# Edits to a minibinder against the meprin A β MATH domain

The target is the MATH domain of human meprin A subunit beta.

Target sequence: HIWHIRNFTQFIGSPNGTLYSPPFYSSKGYAFQIYLNLAHVTNAGIYFHLISGANDDQLQWPCPWQQATMTLLDQNPDIRQRMSNQRSITTDPFMTTDNGNYFWDRPSKVGTVALFSNGTQFRRGGGYGTSAFITHERLKSRDFIKGDDVYILLTV

Starting binder: MSLIEILEEIRSILNKMSDKLAEIIQKIERKYKGSPEEFKLEKIYVKLEKLFVKVDKLIEKLKNQ

Computed backbone of the complex, before any changes:
Amino acid sequence: HIWHIRNFTQFIGSPNGTLYSPPFYSSKGYAFQIYLNLAHVTNAGIYFHLISGANDDQLQWPCPWQQATMTLLDQNPDIRQRMSNQRSITTDPFMTTDNGNYFWDRPSKVGTVALFSNGTQFRRGGGYGTSAFITHERLKSRDFIKGDDVYILLTV
Amino acid sequence: MSLIEILEEIRSILNKMSDKLAEIIQKIERKYKGSPEEFKLEKIYVKLEKLFVKVDKLIEKLKNQ
Repeated sequence: HIWHIRNFTQFIGSPNGTLYSPPFYSSKGYAFQIYLNLAHVTNAGIYFHLISGANDDQLQWPCPWQQATMTLLDQNPDIRQRMSNQRSITTDPFMTTDNGNYFWDRPSKVGTVALFSNGTQFRRGGGYGTSAFITHERLKSRDFIKGDDVYILLTV
Repeated sequence: MSLIEILEEIRSILNKMSDKLAEIIQKIERKYKGSPEEFKLEKIYVKLEKLFVKVDKLIEKLKNQ
């Protein structure tokens, strides 16, 4: 899966730099979104969210041992020169919230109401990731940003 | 071992240190969000990333000469 972000530099260090990806489906059919937080003064954070999806009745909950890998693509035309930046998370089905729920449980049960850009309602689970995905300084280096375009590659 | 090869090894080490520190910050953030320890570790992370960028830019400059 690929998350293409246009007009990217306006978001770096800006209050409006809190971005949710389009919905994607994992290979096993779990619906998810990525949250990219560029609003921090020095760092970009990246977080994985399960969301309510079409296959939820046929899936196992809490979501067991799915590995999400999020890669900021270095867009250098020479593949040998690329140094892409990535982070992975794994859904631990036994991880709990403060109120005793399972963190990776079904988003319709543990998530909050959210809207897609077309106004369609869905449920979003809690985010899990890192506030230290990449610094803004490193993000502006190499060819991560090219023509004000950024690509985040997603494997789940 | 060439100068570029030495710098590439240093860059690799810095990248591994940055990755490990980001992992530690993630674990602390979940349990001790906003703590003085988290803040200190984030400052170190920013310094490591700055050094990585400097070494990376030097490598690029030397390869283009």

All structures and outcomes here are computed predictions, untested by experiment.

## 1. E23D/I25V/Y45F

In the starting binder, E23 has no steady partner and I25 rests against target A132. Y45 contacts target N43, A132 and T135 and hydrogen-bonds to the backbone of A132 and I134. The edits are predicted to reduce affinity and are dropped. D23 forms a salt bridge with target R87 and V25 retains its packing, but F45 lacks the hydroxyl for those backbone bonds. That loss may contribute, though it is not isolated.

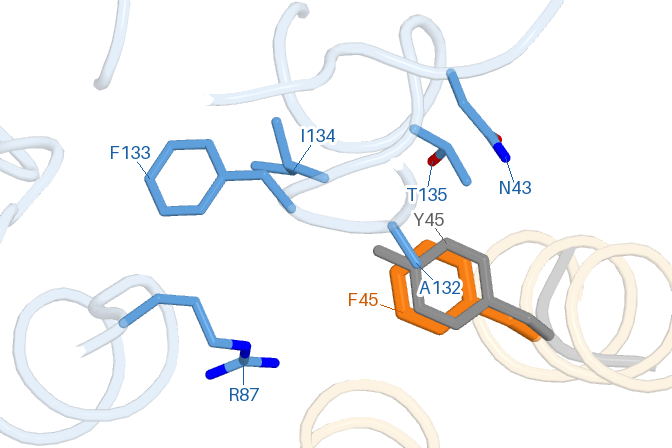
Y45F, with the old side chain gray, the new one orange, and target residues including A132, I134 and T135 blue. These views use one predicted model apiece and draw its polar contacts as dashes; some don't hold up in repeat predictions, and the text doesn't count them.

## 2. N15E/D19Y/V53E

N15 hydrogen-bonds to target R138, D19 grazes target R87, and V53 lies against target R138 and S141. On this prediction, the edits would make binding far weaker, so the parent sequence stands. The variant cannot be placed reliably, leaving no contacts to explain the result.

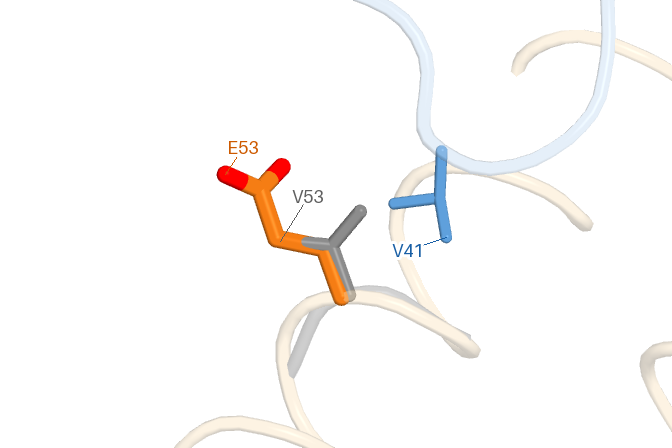
V53E and target V41, with the parent binder superimposed on the variant.

## 3. Q26A/E29T/Y45N

Q26 lies along target G129 and T130, bonding to the G129 backbone. E29 hydrogen-bonds to target S131, and Y45 covers the patch around target A132. Predicted binding trails that of the parent sequence, which is retained. A26 keeps only target T130, T29 scarcely reaches S131, and N45 keeps only A132. The shorter side chains probably surrender too much packing and hydrogen bonding.

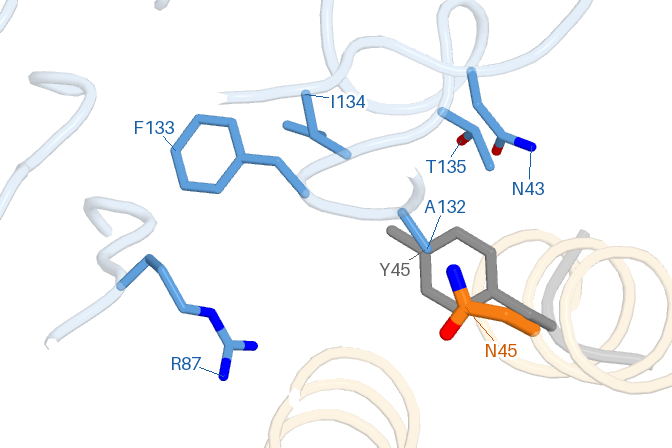
Y45N with target N43, A132, I134 and T135.

## 4. Q26T/E49Y

Q26 contacts target G129 and T130, while E49 hydrogen-bonds to the side chain and backbone of target T135 and forms a salt bridge with R138. The edits greatly reduce predicted affinity and are discarded. No dependable binding mode emerges. Losing the carboxylate at 49 is a plausible cause, since tyrosine reproduces neither its charge nor its geometry.

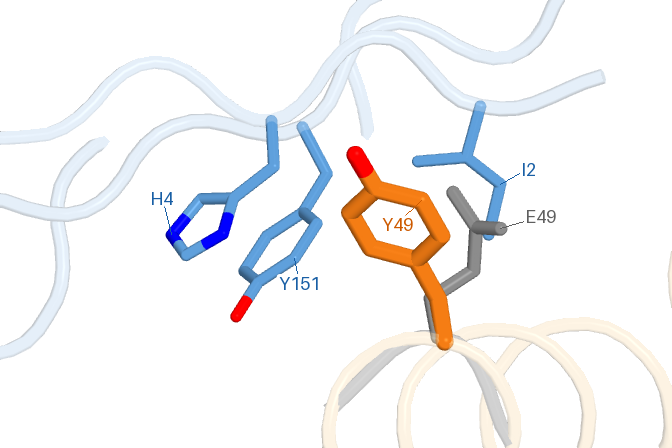
E49Y and target I2, H4 and Y151, with the parent binder superimposed.

## 5. I25Q/R30Q/E42T

I25 touches target A132, and R30 contacts target M95 and bonds to the T96 backbone. E42 brushes target H40, N43 and S131. As modelled, the edits would weaken binding, and none is kept. Q25 still meets A132, Q30 moves to target Y128, and binder T42 makes little contact. The unedited E49 loses its hydrogen bonds to target T135, suggesting an indirect cost.

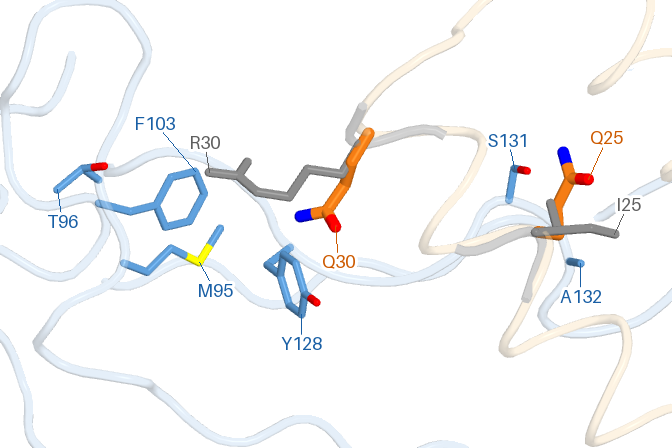
R30Q and I25Q with target M95, T96, Y128 and A132.

## 6. Y45Q/D56W

Y45 sits against target N43, A132 and T135, and D56 pairs with target R142. Computed binding falls far behind that of the parent sequence, which remains. The variant's placement is uncertain, but removing both an aromatic contact and a salt bridge could account for the decline.

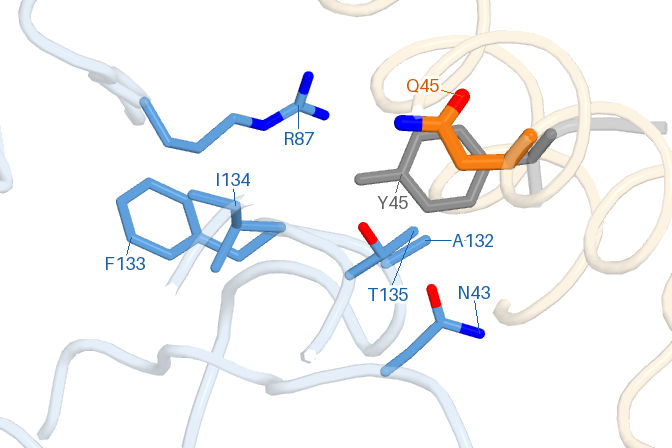
Y45Q with target N43, A132, I134 and T135.

## 7. D19S/Q26A/F52W

D19 only grazes target R87, Q26 contacts target G129 and T130, and F52 leans on target M83 and R138. The edits enhance predicted affinity, and this variant becomes the parent sequence. S19 remains peripheral, A26 keeps T130, and W52 extends to target R142. Binder V53 also gains target E137. Broader packing may help, although no single edit can be credited.

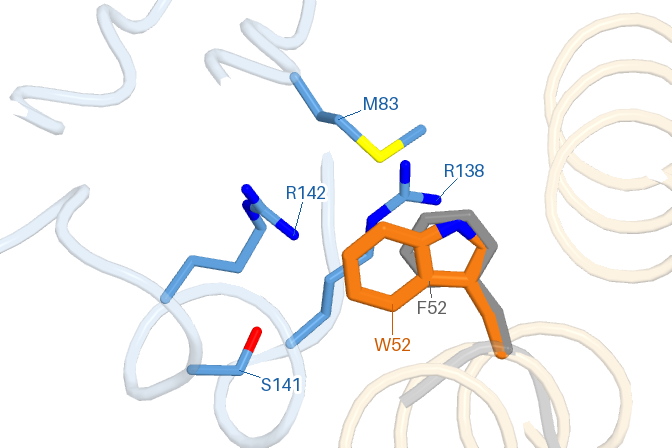
F52W with target M83, R138, S141 and R142.

## 8. A22S/Y45F/W52F

A22 touches target A132, Y45 bonds to the target backbone from A132 to I134, and W52 contacts target M83, R138 and R142. On this prediction, binding would be stronger, and all three edits are carried forward. S22 hydrogen-bonds to target R87, T130 and the A132 backbone. F45 preserves the ring packing, while F52 gives up R142. Y45F also appears in variant 1, so the new serine's bonds may be compensating for the missing tyrosine hydroxyl.

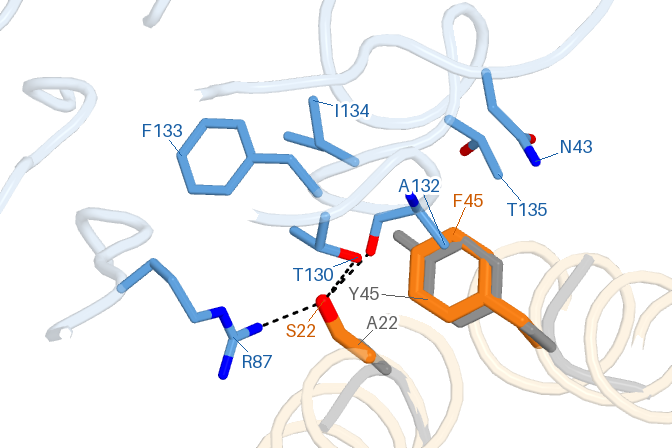
Y45F and A22S with target R87, T130, A132 and I134.

## 9. K16R/E23D/A26Q

K16 has no steady partner, E23 scarcely reaches target R87, and A26 touches target T130. Predicted binding probably trails that of the parent sequence, which is kept. R16 stays unengaged, D23 forms a salt bridge with R87, and Q26 bonds to target R87, Y128 and the G129 backbone. Binder E29 loses its bond to target Y47, but the contacts do not clearly explain the outcome.

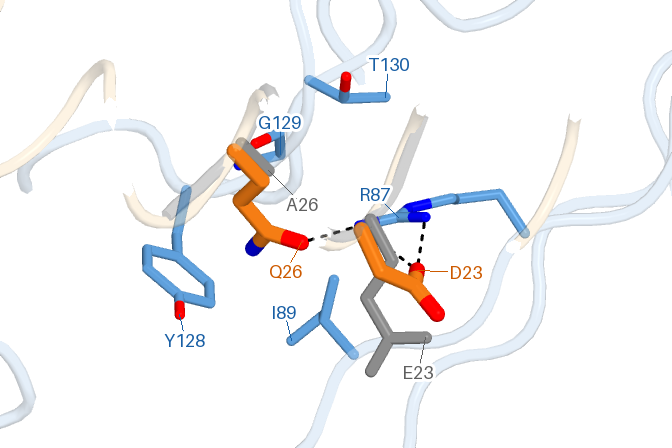
A26Q and E23D with target R87, Y128, G129 and T130.

## 10. S18A/F52W

S18 brushes target R138, and F52 rests on target M83 and R138. The edits sharply reduce predicted affinity and are dropped. The model finds no reliable arrangement. Tryptophan is accommodated in variant 7, so the cause may be S18A or the changed context at binder positions 22 and 45.

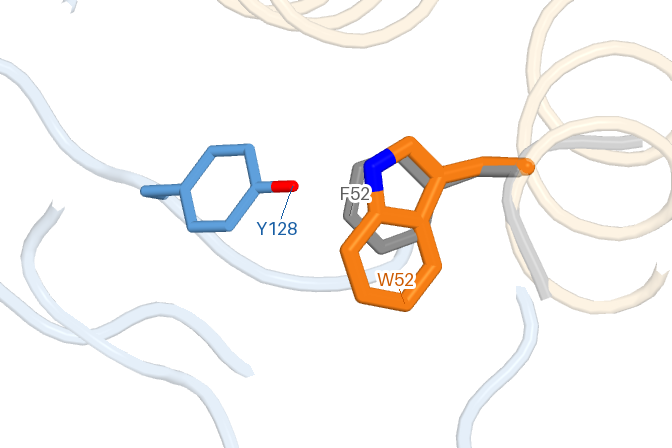
F52W and target Y128, with the parent binder superimposed.

## 11. E29S/D56Y

E29 hydrogen-bonds to target Y47 and S131, and D56 forms a salt bridge with target R142. The edits are expected to make binding much weaker, leaving the parent sequence unchanged. S29 hardly reaches S131. Y56 lies against target S141 and R142 and bonds to the S141 backbone, which apparently cannot make up for the lost carboxylates.

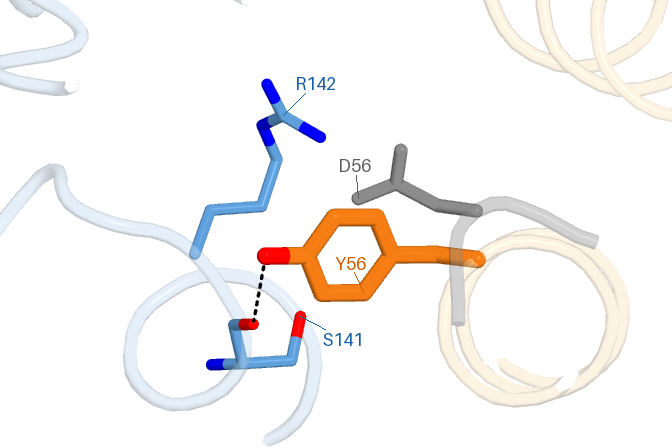
D56Y with target S141 and R142.

## 12. E23D/A26Q/E38Q

E23 and E38 make only glancing contact with target R87 and S131, respectively, and A26 touches target T130. Predicted binding surpasses that of the parent sequence, which this variant replaces. D23 pairs with R87, Q26 bonds to target R87 and Y128, and Q38 bonds to S131. Variant 9 shares the first two edits, so the difference points to E38Q, the absence of K16R, or both. The neutral amide may suit a site near the binder's acidic E29 and E42.

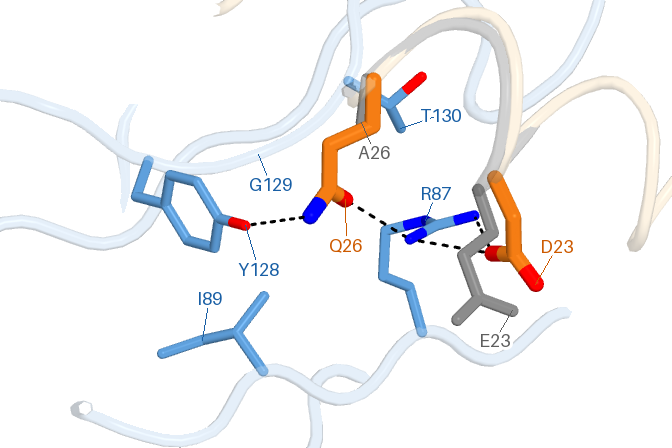
A26Q and E23D with target R87, Y128, G129 and T130.

## 13. S2T/L3I/I25V

S2 and L3, near the binder's N terminus, have no steady partners, while I25 meets target A132. The edits are about neutral for predicted affinity and are not adopted. T2 and I3 stay unengaged and V25 still reaches A132, suggesting that either branched hydrophobic residue serves there.

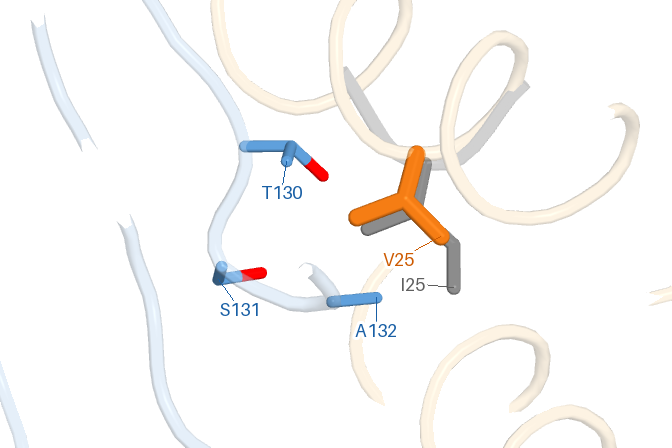
I25V with target T130, S131 and A132.

## 14. Q26A/K50S

Q26 bonds to target R87 and Y128 and lies along the Y128–T130 loop. K50 forms a salt bridge with target E137. On this prediction, binding would be slightly stronger, and both edits are kept. A26 touches only T130, S50 hydrogen-bonds to E137, and binder V53 regains its packing there. Short side chains lose less freedom on binding, which may offset the forfeited contacts.

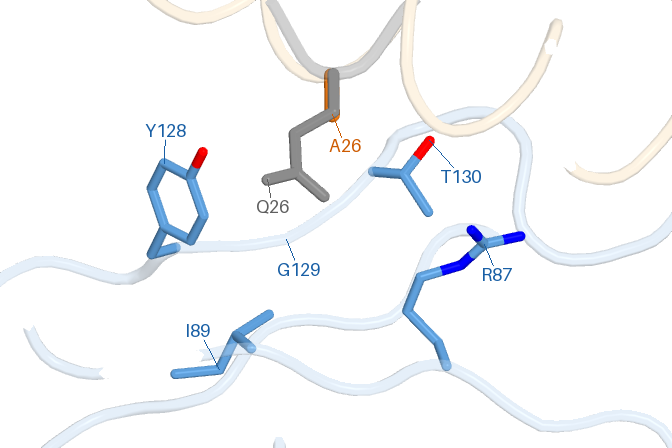
Q26A with target R87, Y128, G129 and T130.

## 15. F45T/V46S

F45 covers target N43 and A132 through T135, while V46 grazes target T42, N43 and T135. Modelled binding trails that of the parent sequence, which is retained. Neither new residue makes much contact, and binder D23 loses its salt bridge with target R87. Threonine is probably too small to replace the ring.

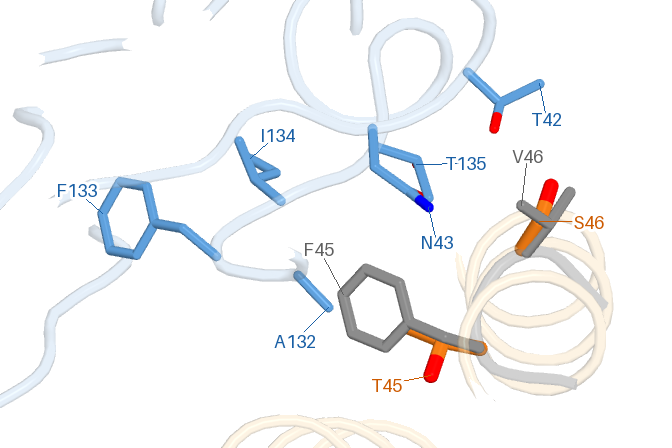
F45T and V46S with target T42, N43 and A132 through T135.

## 16. S22Y/F45M/E49Q

S22 bonds to target R87, T130 and A132, F45 covers the adjoining patch, and E49 engages target T135 and R138. The edits greatly reduce predicted affinity and are discarded. Without a trustworthy pose, the cause can only be inferred: tyrosine may crowd the serine's site, methionine lacks a ring, and glutamine cannot form a salt bridge.

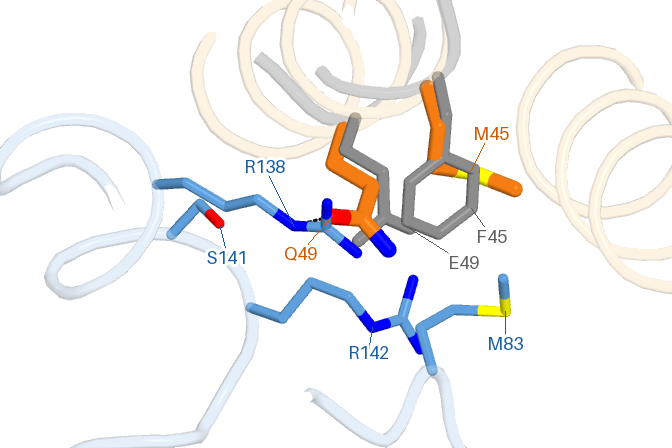
E49Q and F45M with target M83, R138, S141 and R142, and the parent binder superimposed.

## What the target favors

The best design is variant 14, predicted to bind far better than the starting binder. It carries D19S/A22S/E23D/Q26A/E38Q/Y45F/K50S.

Final sequence: MSLIEILEEIRSILNKMSSKLSDIIAKIERKYKGSPEQFKLEKIFVKLESLFVKVDKLIEKLKNQ

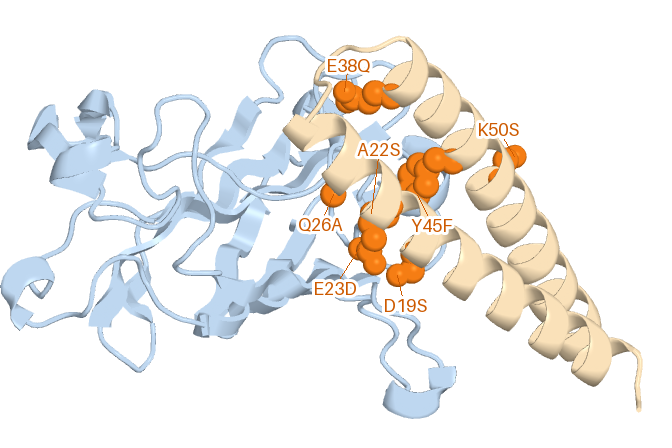
The final complex, with the target pale blue, the binder pale orange, and side chains that differ from the start as orange spheres.

On the binder's second helix, the predictions favor an aromatic ring at 45 over target A132–T135, glutamate at 49 for target T135 and R138, and aspartate at 56 for target R142. Binder F52 and V53 supply packing around target M83, E137 and R138. Neutral polar residues at 38 and 50 suit target S131 and E137.

On the first helix, they favor serine at 22 among target R87, T130 and A132, a branched hydrophobic residue at 25, and glutamate at 29 for target Y47 and S131. Binder N15, D23 and R30 add contacts with target R138, R87 and M95, respectively, and alanine suffices at 26.

Because every variant combines edits, these preferences remain inferences. The predictions argue against non-aromatic residues at 45, bulk at 22, and removal of the carboxylates at 29, 49 and 56, while tryptophan at 52 appears to depend on its context.